Student: A lone tryptophan sits in the site we are studying on the target, a nitroreductase family deazaflavin-dependent oxidoreductase from Actinomycetes.

The target sequence is: MTDFNDRIIAEFRANDGVVGGPFTGAQLLLLTTTGAKSGERRVAPVMYFAEGDTSYVIASKAGSPTNPAWFHNLVAHPTVSVEAATDDGIESYTATAEQVTGELRERLYTKFSSTNPGFAEYQRKTDRVIPIVALTRAG

The starting minibinder, 80 residues long, is: SVKYSSKSFSMSKDFSYDDLMELGKLLNKKAKELKKEHGIEFKVFQLNPDEMEDGNPPVIYLKPPKEHAKEFEKIVKKFQ

Structure prediction before any mutation:
Amino acid sequence: MTDFNDRIIAEFRANDGVVGGPFTGAQLLLLTTTGAKSGERRVAPVMYFAEGDTSYVIASKAGSPTNPAWFHNLVAHPTVSVEAATDDGIESYTATAEQVTGELRERLYTKFSSTNPGFAEYQRKTDRVIPIVALTRAG
Amino acid sequence: SVKYSSKSFSMSKDFSYDDLMELGKLLNKKAKELKKEHGIEFKVFQLNPDEMEDGNPPVIYLKPPKEHAKEFEKIVKKFQ
């Protein structure tokens, strides 16, 4: 696990936020969270979708029965850092993370699933309602 | 209309990042050939990075056109 994510992070940072291979065409960001128990900073590459000024990330973990560590971390410590590609290179910013619920969560999940072949399968594989998290710029 | 087949493949713990990048390249090439040859536009494969967070091998999800599903499955199986 660490080797894969370390390689993805390195490529992201070296290539203005672009990672090839199976991630070709994916919008990726680097999400830095504070460990819920350890307090250590943890960086995770995550697929995201933007609507307006808000970026959304999906705690799919491939339809695993449990949520990913970064979700638990941002619930405990909702101030996070984001690195994301722009036309002018990688932008770094602080964001407030907030779980999306209700009709908005359902609309966003449907939208992601329609264009990303794994997402519908992820939700079908698990009884958990896969969380969607809004990342809103701090300030 | 185009009908699709959905299938998942668990990869071994020996499946490396270089293997993953090569697999992605081959799947994308095949999808591009089908688009050129048949005018069929589809997204066969896209991986979410957090699938690999806990040291588990990645699960590869395919959703190719049903008529061509075995061609894509053969590519994935080379890496299992």

Tutor: Every structure and binding effect we discuss is computed, not measured. Each variant is compared with the working design, the best one so far.

Student: How would binding shift if the binder took on M21N and E53S?

Tutor: It would likely weaken. Binder M21, in the first helix, rests against target G20 and P22, while E53, in the second, meets target P68 and A69. Shorter polar side chains may give up that packing, but the variant cannot be placed reliably. The starting design stays.

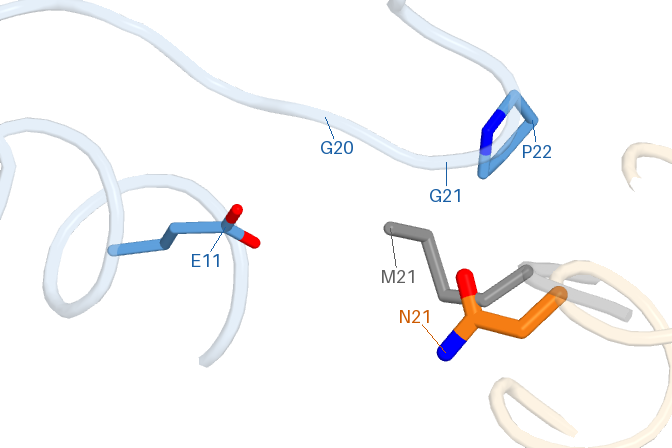
Binder M21N near target E11, G20, G21 and P22, with the old side chain gray, the new one orange and target residues blue. In every panel, a dashed line is a polar contact in that particular model; the text goes by what most predictions agree on, which may be fewer bonds.

Student: Would L47H make the binder better?

Tutor: Probably not; it looks unchanged, so leucine stays. This loop position keeps touching target P22 and F23 but loses a backbone hydrogen bond to P22. New contacts elsewhere, with target P117 and G118, may compensate.

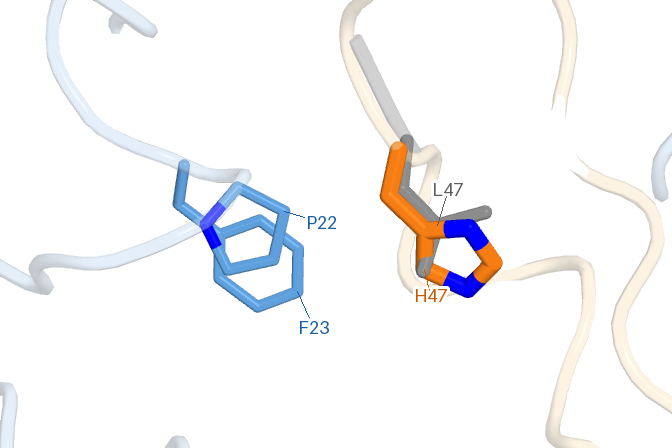
Binder L47H beside target P22 and F23.

Student: Before I order N48D with M52F, do they hurt binding?

Tutor: No, they are predicted to help, and both enter the working design. In the loop, D48 keeps the hydrogen bond to target S60 and adds bonds to the K61 and A62 backbone, whose amides suit a carboxylate. In the second helix, F52 extends methionine's contact with target F4 to N5 and I8. Either mutation could supply the gain.

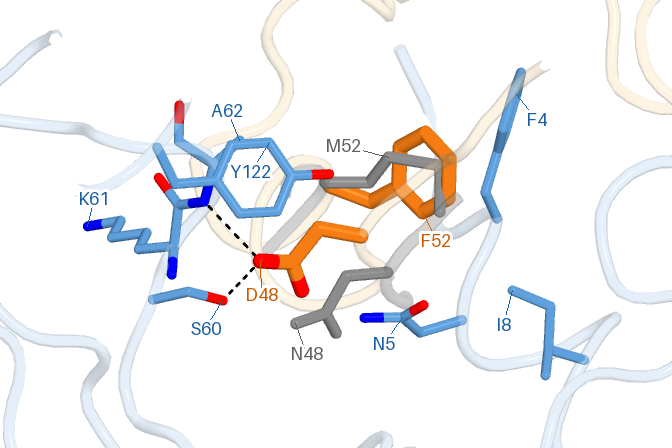
Binder N48D and M52F with target F4, N5, I8, S60, K61 and A62.

Student: How would Y17K with D54Q change the interaction?

Tutor: It would be expected to weaken greatly, so neither is kept. Binder Y17, in the first helix, lies against target F4, R7 and I8, and D54 forms a salt bridge with target K61. No dependable pose emerges, but the pair removes a ring and an acid, and may put a positive charge beside R7.

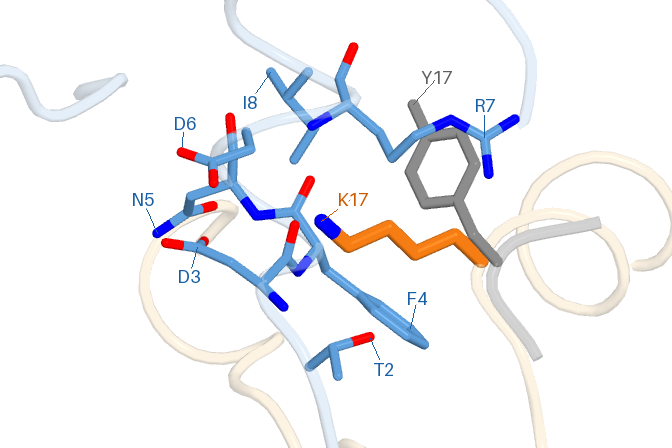
Binder Y17K laid onto the earlier pose, near target F4, R7 and I8.

Student: How would binding shift with Q46H?

Tutor: It would probably not shift, and glutamine stays. In this loop, histidine retains contact with target G118, F119 and Y122, adds M47 and P117, and hydrogen-bonds to Y122. The extra contacts bring no evident benefit.

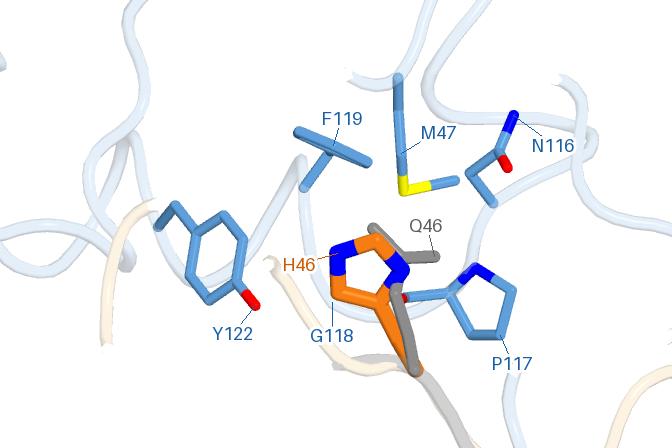
Binder Q46H among target M47, P117, G118, F119 and Y122.

Student: Would S8L with D50S improve the binder?

Tutor: Probably, yes, and both carry forward. In the first strand, S8 has no lasting target contact, whereas leucine reaches target E121 and Y122. In the second helix, S50 trades aspartate's hydrogen bond to the target tryptophan, W70, for one to S60, while still touching W70. Added burial or a better polar fit could explain it.

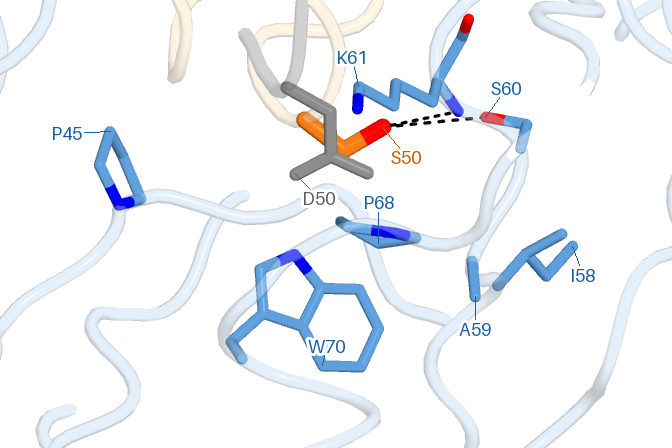
Binder D50S near target S60, K61, P68 and W70.

Student: Do D48W and E51Y together hurt binding?

Tutor: Yes, predicted binding suffers badly, and both are dropped. W48 lies against target M47, F119 and Y122 but loses the S60 hydrogen bond, while binder Q46 loses its hold on target N116 and G118. Y51 touches target K61 and A62 as glutamate does, so position 48 is the likelier cause.

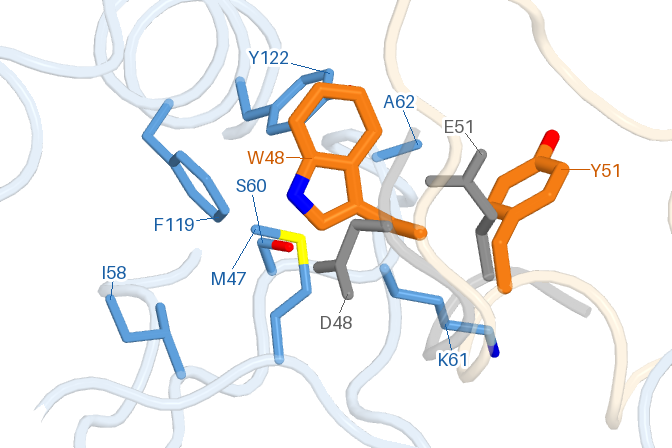
Binder D48W and E51Y with target M47, S60, K61, A62, F119 and Y122.

Student: How would Y17W change the interaction?

Tutor: It likely wouldn't, so tyrosine stays. Tryptophan covers the same target F4, R7 and I8 and adds F23, while binder D18 loses its salt bridge to R7. Either aromatic ring seems to serve.

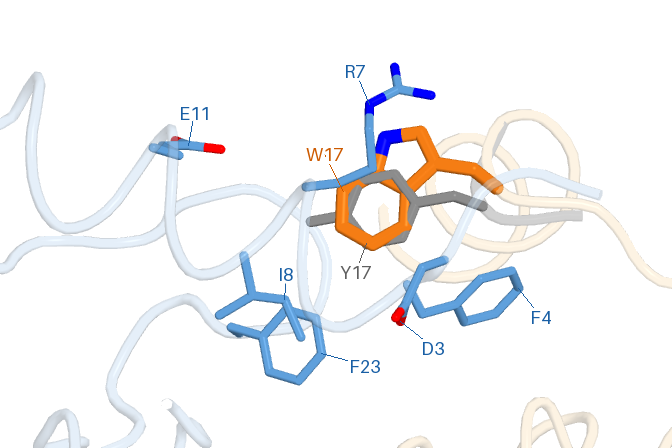
Binder Y17W beside target F4, R7, I8 and F23.

Student: What happens to binding with Q46D and E51Q?

Tutor: It probably holds level, and neither is adopted. D46 only grazes the target around N116 and G118, where glutamine packs and makes a hydrogen bond. Q51, in the second helix, still meets target K61 and A62, suggesting that the charge at 51 is dispensable.

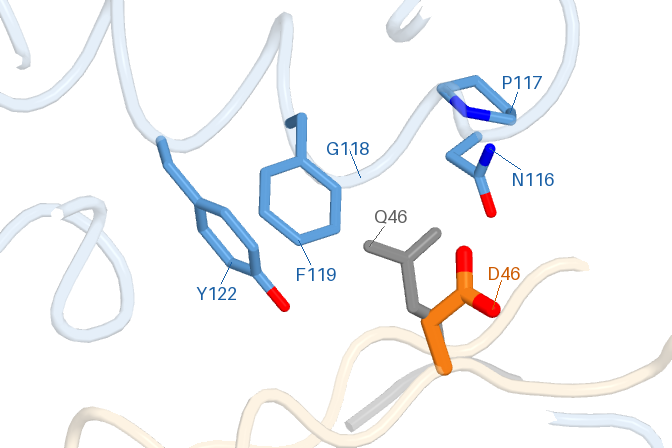
Binder Q46D near target N116, P117, G118, F119 and Y122.

Student: Would Q46F with F52G make a better binder?

Tutor: Probably not; it looks worse, so the working design stands. F46 gives up glutamine's contacts and just brushes target P22 and M47. G52 loses the ring that lies on target F4, I8 and F23, and glycine may also loosen the helix. The two effects cannot be separated.

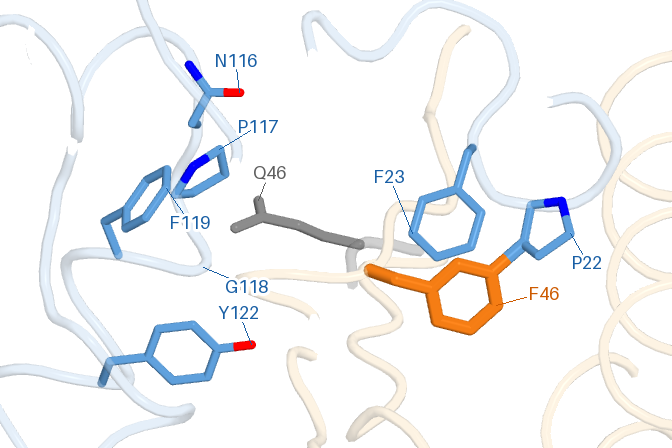
Binder Q46F with target P22, F23, N116, G118 and F119.

Student: Before D48F goes on my order sheet, does it hurt?

Tutor: Yes, modelled binding suffers, so aspartate stays. Like tryptophan, phenylalanine meets target M47, F119 and Y122 and forfeits the S60 hydrogen bond. As a lone mutation, it suggests that nonpolar bulk cannot replace a small polar group here.

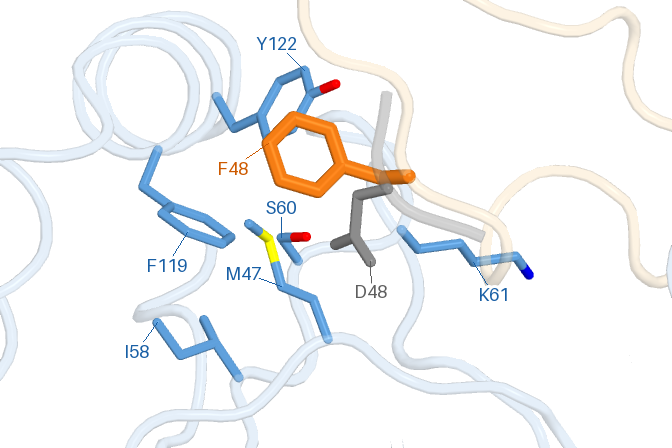
Binder D48F near target M47, S60, F119 and Y122.

Student: What would Y17L do to the interaction?

Tutor: It would likely weaken it, and tyrosine remains. Leucine touches target F4 and R7 but misses I8, and binder D18 loses its salt bridge. That bridge also goes with the neutral Y17W, so reduced coverage of the target helix seems the better explanation.

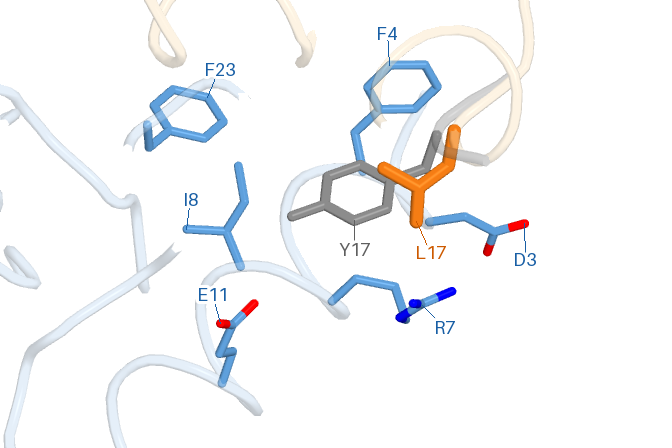
Binder Y17L beside target F4, R7 and I8.

Student: How would binding shift if Y17L came with P58K?

Tutor: It would probably weaken sharply, so both are left out. L17 again misses target I8, and loop position 58 loses proline's contact with target F4. The binder shifts, and its L8 leaves target E121 and Y122. Since Y17L alone costs less, P58K appears to add damage.

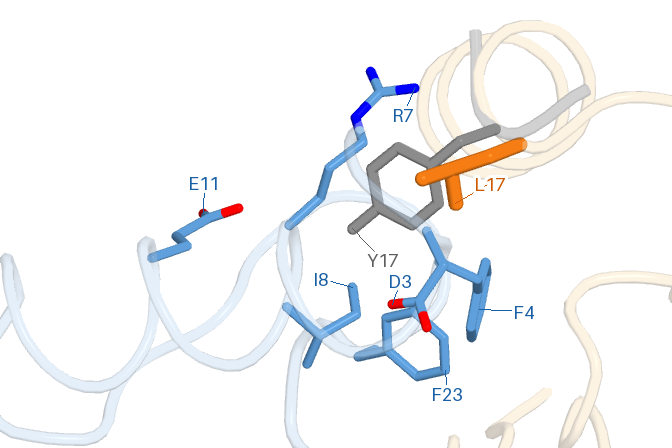
Binder Y17L, in the variant with P58K, near target F4, R7 and I8.

Student: Would L47V make the binder better?

Tutor: Probably, yes, and it joins the working design. Valine touches target P22 and F23 just as leucine does, and binder L8 gains target K125. The contacts hardly explain the gain; perhaps a beta-branched residue steadies the loop.

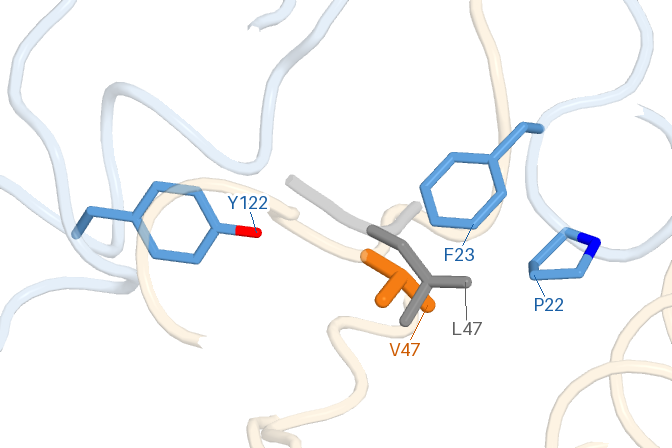
Binder L47V with target P22, F23 and Y122.

Student: Is there a cost to binding from F45V with K63H?

Tutor: No, the pair is predicted to help, and both are kept. These loop positions retain their target partners, P22 for V45 and P117 for H63. Elsewhere binder S50 gains a hydrogen bond to target W70 while other bonds disappear, leaving the cause unclear.

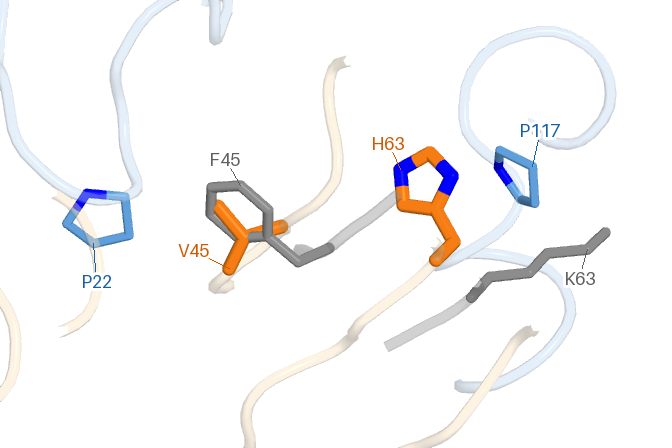
Binder F45V and K63H beside target P22 and P117.

Student: How would L8F with Y61F change the interaction?

Tutor: It likely wouldn't, so neither is taken up. F8 keeps target E121 and Y122 and adds K125. In the second strand, F61 meets target P117, G118 and E121 as tyrosine does, suggesting that the hydroxyl matters little.

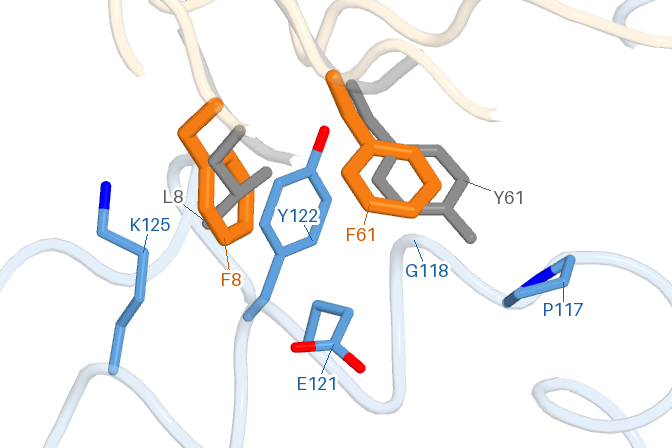
Binder L8F and Y61F with target P117, G118, E121, Y122 and K125.

Student: How would binding respond to L34V with Q46H?

Tutor: It would likely weaken, and both are set aside. H46 adds target G118, F119 and Y122 to glutamine's M47 contact, while binder S50 loses its bond to target W70. Position 34 has no lasting target contact either way. Since Q46H looks neutral in an earlier design, valine may be unsettling the first helix, though nothing isolates that.

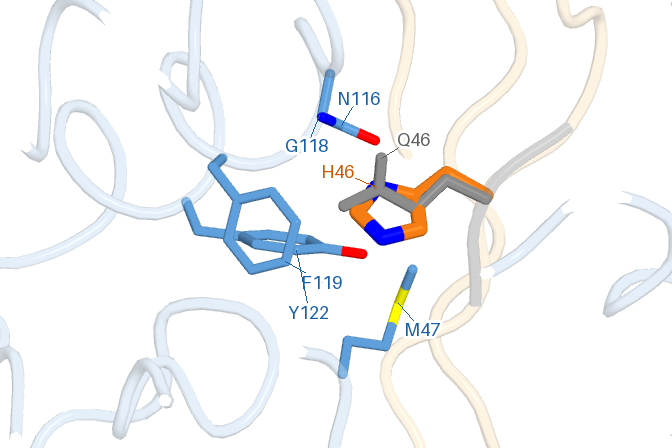
Binder Q46H near target M47, G118, F119 and Y122.

Student: Which design comes out best overall?

Tutor: The one carrying S8L, F45V, L47V, N48D, D50S, M52F and K63H. It is predicted to bind far better than the start, with a confidently modelled interface.

Its sequence is: SVKYSSKLFSMSKDFSYDDLMELGKLLNKKAKELKKEHGIEFKVVQVDPSEFEDGNPPVIYLHPPKEHAKEFEKIVKKFQ

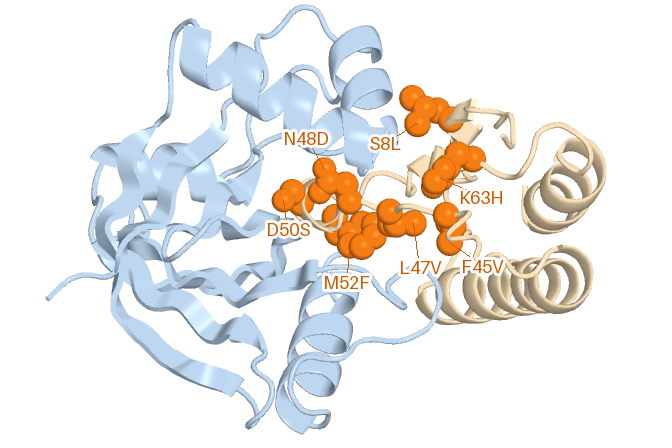
The final complex, with the target pale blue, the binder pale orange and side chains that differ from the start as orange spheres.

Student: So what does this target want from a binder?

Tutor: The predictions favor aromatic side chains at binder positions 17 and 52, covering target F4 and I8, with proline retained at 58. They favor small polar residues, aspartate at 48 and serine at 50, facing target S60, the K61 and A62 backbone, and W70. Valines at 45 and 47 suit the target's P22 and F23 patch, and leucine or phenylalanine at 8 suits its E121 and Y122. Support for the choices at 8, 45, 50 and 52 comes only from paired mutations.

The predictions argue against large rings at 48 and leucine at 17 and, less directly, against lysine at 17 or 58 and glycine at 52. Extra contacts at 46 bring no predicted gain.